Scientist: The target is a bacterial multi-ubiquitin domain-containing protein.

Target sequence: MAVEKDIEVEVWVNDKPVVLRGVRQTGASIKQAAITEGVRIDEDFVLSIELGGGRTKLVGDDDEVVVRAGERFLAIENDDNS

Starting antibody Fv: VH: EVQLQQSGPELVKPGASVKMSCKASGYTFTGFVIHWVKQKPGQGLEWIGYILIVNGETKYNEKFKGKATLTSDKSSSTAYMELSSLTSEDSAVYYCARGLLMVYWGQGTLVTVSA VL: DIVMTQSPATLSVTPGDRVSLSCRASQSISDYLHWYRQKSHESPRLLIKYADQLMSGIPSRFSGSGSGSDFTLSINSVEPEDVGVYYCQNSYNDRYTFGSGTKLEIK

Predicted starting complex, target first:
Amino acid sequence: MAVEKDIEVEVWVNDKPVVLRGVRQTGASIKQAAITEGVRIDEDFVLSIELGGGRTKLVGDDDEVVVRAGERFLAIENDDNS
Amino acid sequence: EVQLQQSGPELVKPGASVKMSCKASGYTFTGFVIHWVKQKPGQGLEWIGYILIVNGETKYNEKFKGKATLTSDKSSSTAYMELSSLTSEDSAVYYCARGLLMVYWGQGTLVTVSA
Amino acid sequence: DIVMTQSPATLSVTPGDRVSLSCRASQSISDYLHWYRQKSHESPRLLIKYADQLMSGIPSRFSGSGSGSDFTLSINSVEPEDVGVYYCQNSYNDRYTFGSGTKLEIK
Repeated sequence: MAVEKDIEVEVWVNDKPVVLRGVRQTGASIKQAAITEGVRIDEDFVLSIELGGGRTKLVGDDDEVVVRAGERFLAIENDDNS
Repeated sequence: EVQLQQSGPELVKPGASVKMSCKASGYTFTGFVIHWVKQKPGQGLEWIGYILIVNGETKYNEKFKGKATLTSDKSSSTAYMELSSLTSEDSAVYYCARGLLMVYWGQGTLVTVSA
Repeated sequence: DIVMTQSPATLSVTPGDRVSLSCRASQSISDYLHWYRQKSHESPRLLIKYADQLMSGIPSRFSGSGSGSDFTLSINSVEPEDVGVYYCQNSYNDRYTFGSGTKLEIK
């Protein structure tokens, strides 16, 4: 049985594949993995997970998520200038 | 080390079916898709489809719907492709590749369809 | 389906030449364009992902450019080991199509 950190799963972030090490992630760790793999986002983007049927759910930086291969995340620029 | 080991060459008659295998090692098999790609002798690459191992979902190039069937066996870390109703147009090398970016490839399986 | 058109079909060059390989998509694919090289009797190898991102272990003489529908792979000083067939590949909208290939050979 592999140690949890040795388990690799592939997900999408902004329609680009991102390999995550371990199934237990946070919004911050998913964004960091995406940045490392060349997705054009930064740590301040707002992350959500697609739930099907056009629905999404926000994933905060400290929110814990158990990921599965093939899940789709969307990271959108935070435009809070005020 | 990520490895994809494909089954050996097949010599088959028109109208028959063939099932080839792609055995994965060195990574979490259920964490990725496996693509299948066709290459006729001296010709380019043609995407057939992929299988998402974790749940068995497949996506096919429309050209290969009804021709190719993708399956897998999690317990043996093996992906399979079956080709049906073989014709000479199916004579090719068939590759499996891991991951949506197709970074890791098998060595290919040669299928020769001959009367 | 998105058609990927590569040109030229064959390039015959001298070591040290700068070369450019063209790939055109039949519709915009943003940056979802990847380049592979296949040497004789070998499986394809991914060189560049997302138009311009060089894969680890690929020499810096390789580069990619373009977005939308027109893409270029460049080799700024060809070496004999660069011989092979180069394929562009679209992955837009979870669909996968390869170009017809450009054969690079040394005179």

All structures and binding effects here are computed predictions, not measurements.

Numbering each chain sequentially, what do L to Q at position 52 and V to E at position 54, both in VH, do?

Colleague: That candidate is predicted to bind more tightly and becomes the current lead. V54 only grazes the target, whereas E54 forms a salt bridge with target R68, a plausible source of the gain. Q52 keeps the leucine's packing against target A69 but not G70.

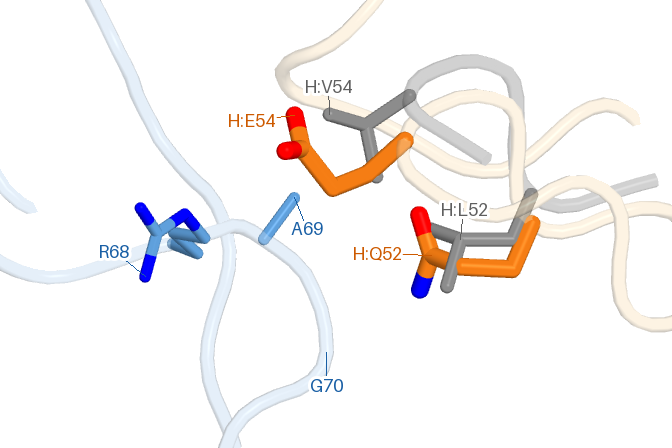
VH L to Q at position 52 and V to E at position 54 near target R68, A69 and G70, with old side chains gray, new ones orange and target residues blue. Each close-up shows one of several predicted models, with close polar atoms joined by dashes; some don't hold up in repeat predictions, and the text doesn't count them.

Scientist: What about VH G to L at position 31, Y to F at position 50 and R to Y at position 98, with VL D to N at position 31?

Colleague: Predicted affinity is far lower. In the current lead, VH G31 pairs backbones with target E10, and VL D31 forms salt bridges with target K16 and R40. Neutralizing that aspartate may hurt, but no reliable pose emerges to show what goes wrong.

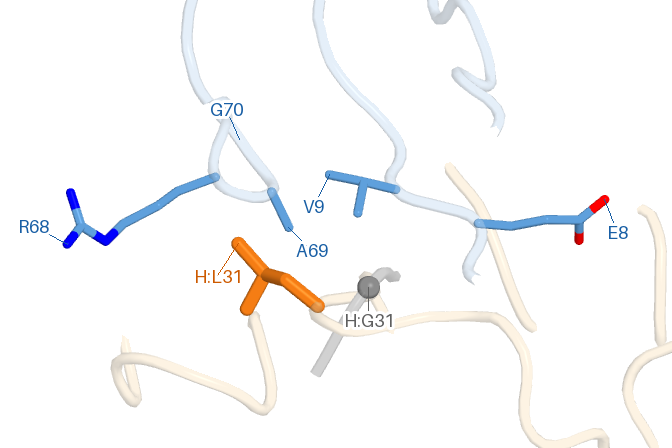
VH G to L at position 31, overlaid on the earlier pose near target E8, V9 and A69.

Scientist: And VH L to H at position 100 alone?

Colleague: It is expected to enhance affinity and carries forward. Like leucine, histidine hydrogen-bonds through its backbone to target E10 and packs against E10, W12 and P17. The unchanged contacts don't explain the gain, though a flat, polar ring may better suit this partly aromatic, partly charged patch.

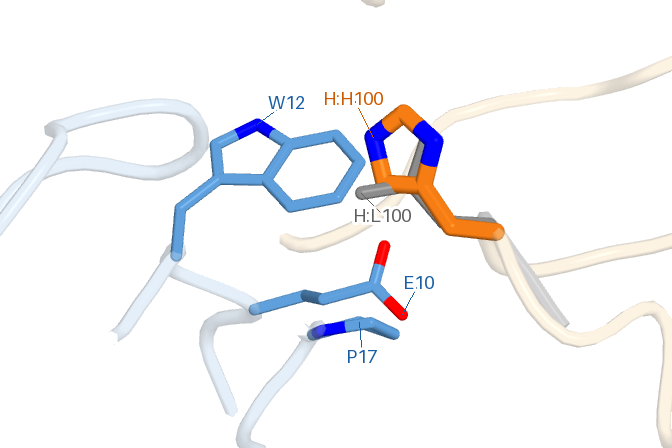
VH L to H at position 100 beside target E10, W12 and P17.

Scientist: Does VL D to N at position 52 matter?

Colleague: Predicted affinity is about the same, so the current lead stays. The salt bridge from D52 to target R40 disappears without a replacement, suggesting it contributes little.

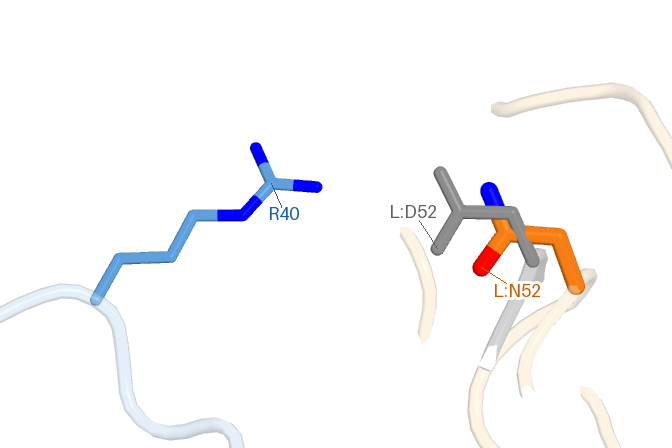
VL D to N at position 52 near target R40.

Scientist: Suppose VH takes G to H at position 31 and L to I at position 101, while VL takes Y to D at position 32 and Y to R at position 50.

Colleague: This candidate is predicted to bind more tightly and is now the current lead. VH H31 keeps the backbone pairing with target E10, adding a hydrogen bond to the E8 backbone and packing against E8 and V9. VH I101 rests on target P17, as leucine did.

VL D32 trades the tyrosine's contacts with target N14 and D15 for a salt bridge to K16, which VL S30 now also hydrogen-bonds. VL R50 sits close to that lysine despite their like charges, but gains a hydrogen bond to the target E37 backbone, as does VL Q53. No single mutation can take the credit.

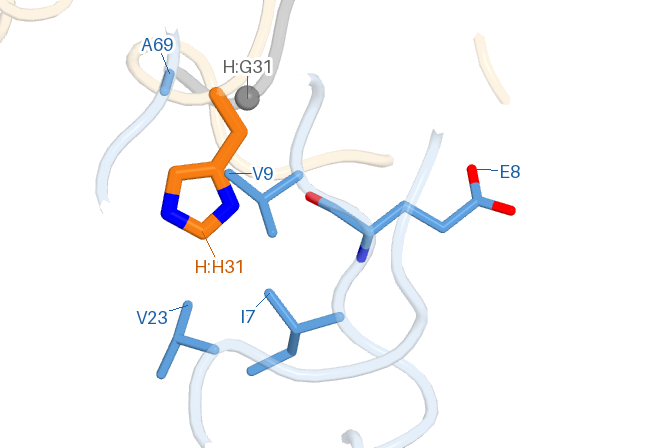
VH G to H at position 31 near target E8, V9 and V23.

Scientist: What if we revert two, with VH E to V at position 54 and VL R to Y at position 50?

Colleague: The pair is expected to reduce affinity. V54 touches target A69 but cannot form the R68 salt bridge. Y50 still lies against target K16, yet the E37 backbone bonds from VL positions 50 and 53 vanish. Those polar contacts seem worth more than relieving the repulsion with K16.

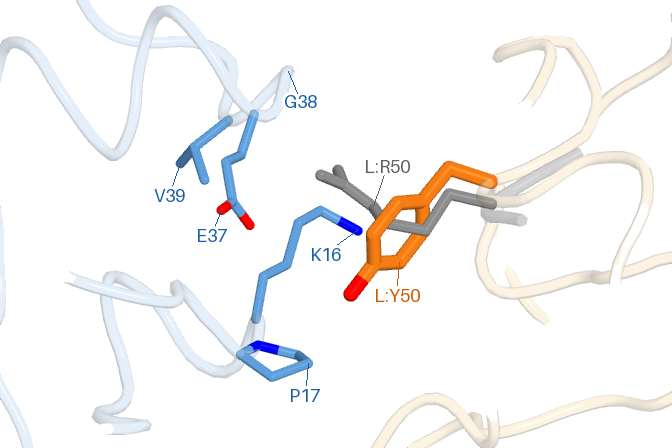
VL R to Y at position 50 near target K16 and E37.

Scientist: How do VH V to D at position 33 and VL D to N at position 94 fare?

Colleague: Binding is predicted to be much weaker. Position 33 still only brushes target E10, and position 94 still packs against W12, but the pose shifts and VL S30 and D32 lose contacts with target K16. Placing an acid near E10 may be the cause.

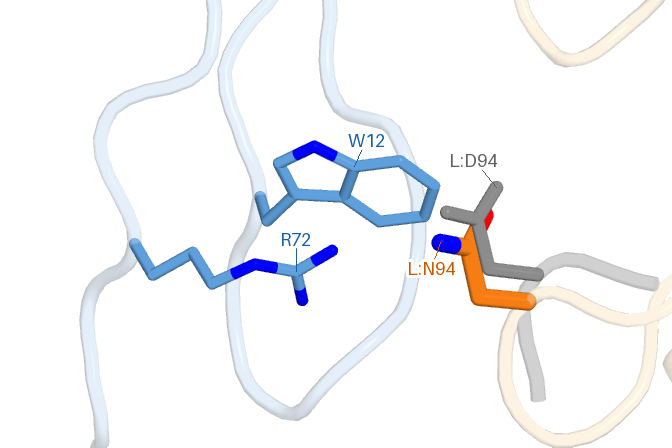
VL D to N at position 94 near target W12 and R72.

Scientist: Take VH T to I at position 28 and Q to F at position 52, plus VL S to D at position 30 and R to P at position 50.

Colleague: Predicted affinity is lower. VH F52 packs against target A69 and G70, and VL D30 turns a hydrogen bond to target K16 into a salt bridge. However, VL P50 cannot donate the arginine's hydrogen bond to target E37, and VH E54 loses its bridge to R68. These losses apparently outweigh the gains.

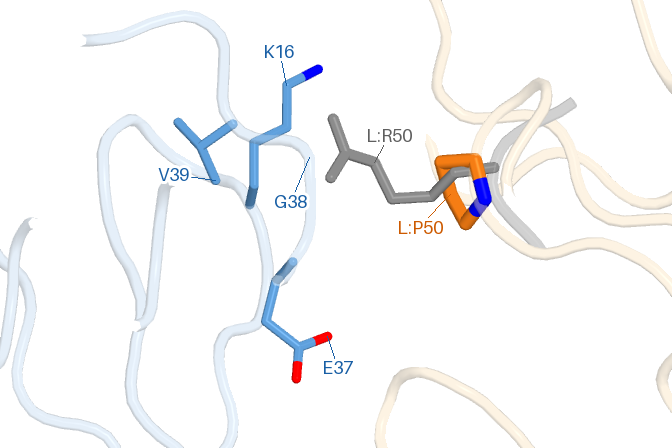
VL R to P at position 50 near target K16 and E37.

Scientist: What does VH G to L at position 99 do by itself?

Colleague: It is expected to reduce affinity sharply. Glycine grazes target E10, while leucine finds no stable contact, and the hydrogen bonds from VL S30 to target K16 and VL Q53 to E37 disappear. The loop may need glycine's small size or backbone freedom.

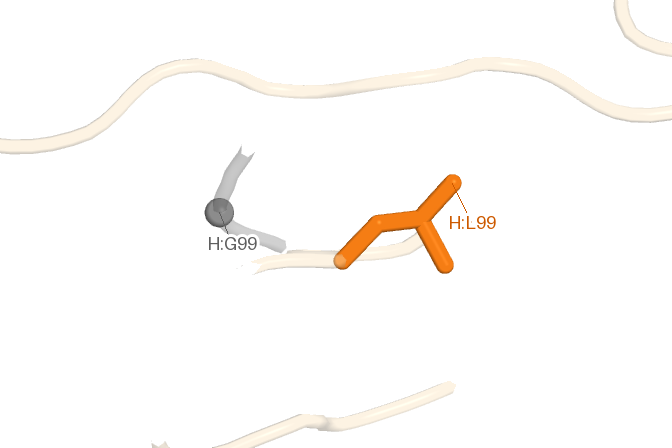
VH G to L at position 99, with the earlier binder overlaid on the new pose.

Scientist: And VH F to W at position 32 and E to D at position 54, with VL R to H at position 50 and Q to E at position 53?

Colleague: The candidate is predicted to bind far more weakly. VH W32 keeps the packing against target E8, E10 and V19, and D54 still pairs with R68. VL H50 and E53, though, both lose hold of the target E37 backbone, making them the likelier cause.

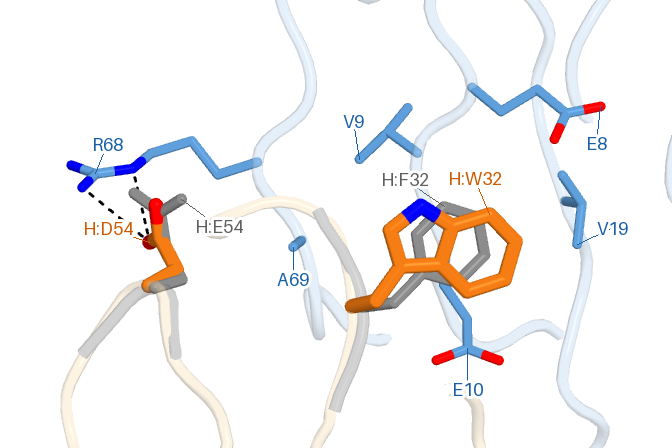
VH F to W at position 32 and E to D at position 54 near target E8, E10, V19 and R68.

Scientist: Within VH, what about T to A at position 28, F to S at position 32, R to I at position 98 and G to I at position 99?

Colleague: Predicted affinity is much lower, and the pose is too uncertain to read. Serine is probably too small to replace F32 against target E8, E10 and V19, and position 99 again loses its glycine.

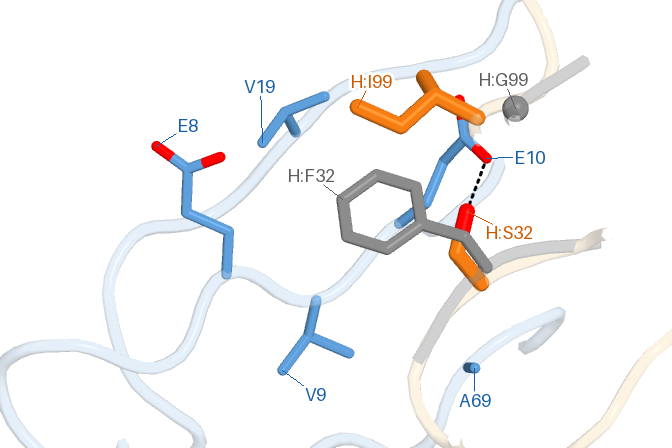
VH F to S at position 32 and G to I at position 99 near target E8, E10 and V19.

Scientist: Consider VH T to G at position 28 and F to L at position 32, with VL D to E at position 32 and D to R at position 94.

Colleague: These are expected to reduce affinity greatly, leaving no dependable pose. Leucine lacks the flat ring of VH F32, glutamate lengthens a partner of target K16, and arginine reverses the charge beside target W12. Any of these could contribute.

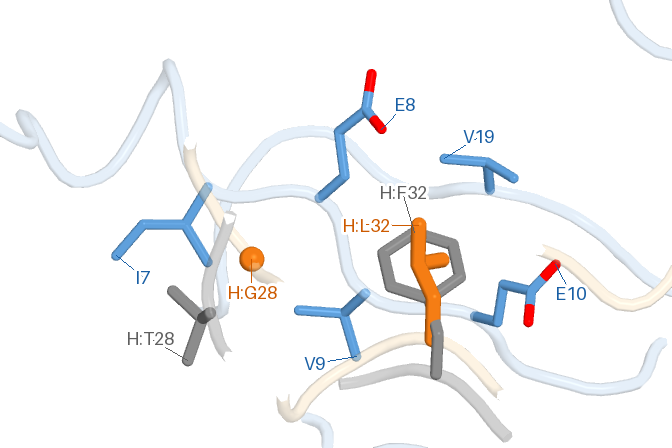
VH F to L at position 32 and T to G at position 28 near target I7, E8, E10 and V19.

Scientist: How about VH H to R at position 31 with VL Y to S at position 96?

Colleague: That is predicted to bind more weakly, despite new salt bridges from VH R98 to target E8 and VL R50 to E37. VH R31 reaches target V23 but loses the histidine's hydrogen bond to the E8 backbone, and VL S96 gives up a glancing contact with W12. Either loss may matter.

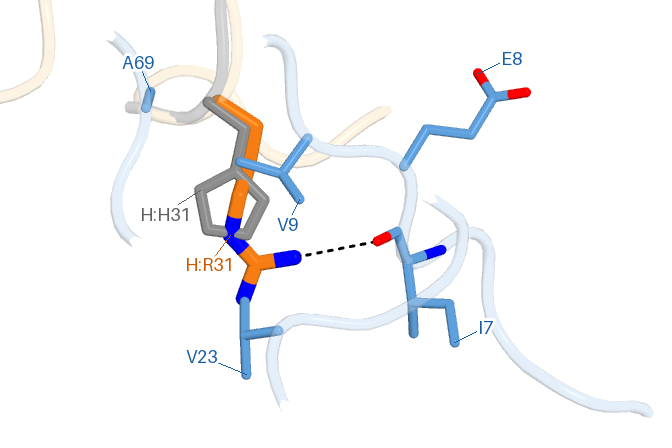
VH H to R at position 31 near target E8, V9 and V23.

Scientist: And VH H to T at position 31 with VL D to W at position 94?

Colleague: Predicted affinity is lower. T31 keeps the hydrogen bonds to the target backbone but no longer packs against E8. W94 touches target R72 as well as W12, but removes a negative charge near that arginine. Their effects can't be separated.

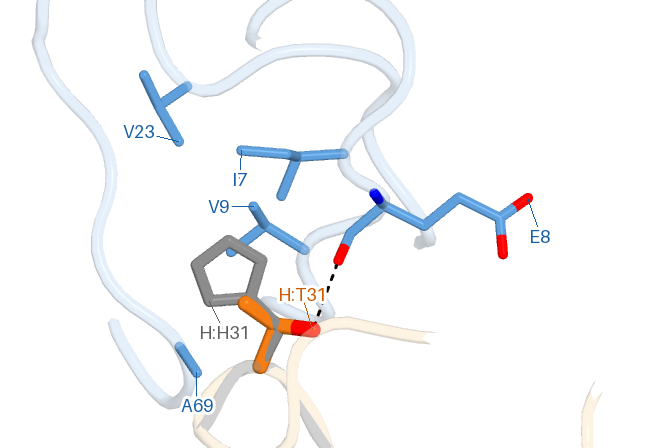
VH H to T at position 31 near target E8 and V9.

Scientist: What of VH F to V at position 32, V to A at position 33 and R to V at position 98, with VL D to W at position 32?

Colleague: Much weaker binding is predicted, with no trustworthy pose. The candidate removes both the VH ring lying against target E8, E10 and V19 and the VL D32 salt bridge to K16, so either could be responsible.

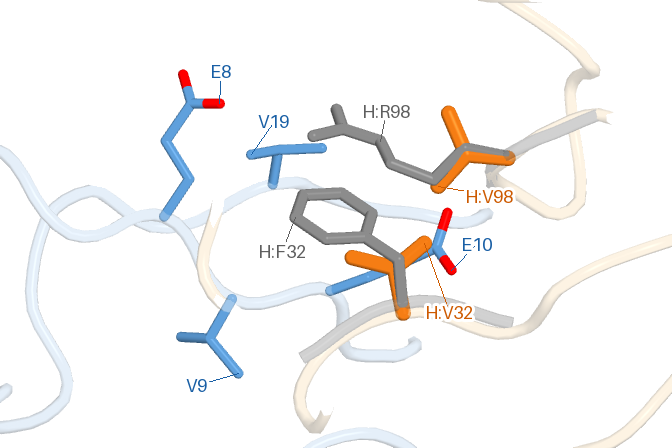
VH F to V at position 32 and R to V at position 98, overlaid on the earlier pose near target E8, E10 and V19.

Scientist: Which design is best overall?

Colleague: The current lead, which is predicted to bind far more tightly than the start. It carries the mutations to VH H31, Q52, E54, H100 and I101, and VL D32 and R50.

Its sequence: VH: EVQLQQSGPELVKPGASVKMSCKASGYTFTHFVIHWVKQKPGQGLEWIGYIQIENGETKYNEKFKGKATLTSDKSSSTAYMELSSLTSEDSAVYYCARGHIMVYWGQGTLVTVSA VL: DIVMTQSPATLSVTPGDRVSLSCRASQSISDDLHWYRQKSHESPRLLIKRADQLMSGIPSRFSGSGSGSDFTLSINSVEPEDVGVYYCQNSYNDRYTFGSGTKLEIK

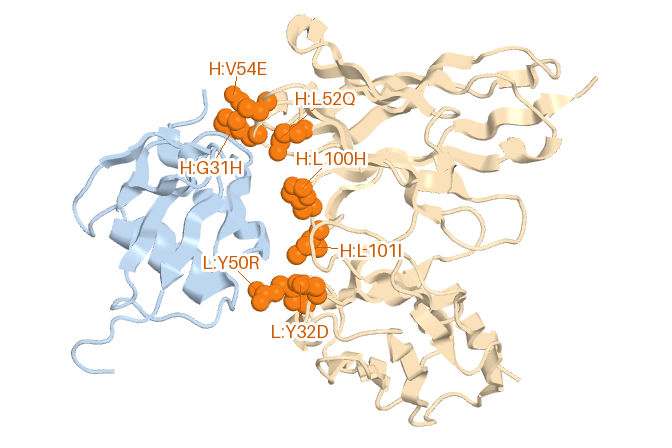
The whole final complex, with the target pale blue, the binder pale orange and the changed side chains as orange spheres.

Scientist: So what does this target want from a binder?

Colleague: The predictions favor rings against its strands: VH H31 and F32 along target E8 to E10, and VH H100 against W12 and P17, with backbone hydrogen bonds to E10. They favor acids facing its positive charges, with VL D31 and D32 at target K16 and VH E54 at R68, and hydrogen-bond donors at VL R50 and Q53 for the target E37 backbone.

They argue against bulk at VH G99. Less certainly, since these mutations come in groups, they disfavor shrinking VH F32, placing an acid at VH position 33, and replacing VL R50 or D94.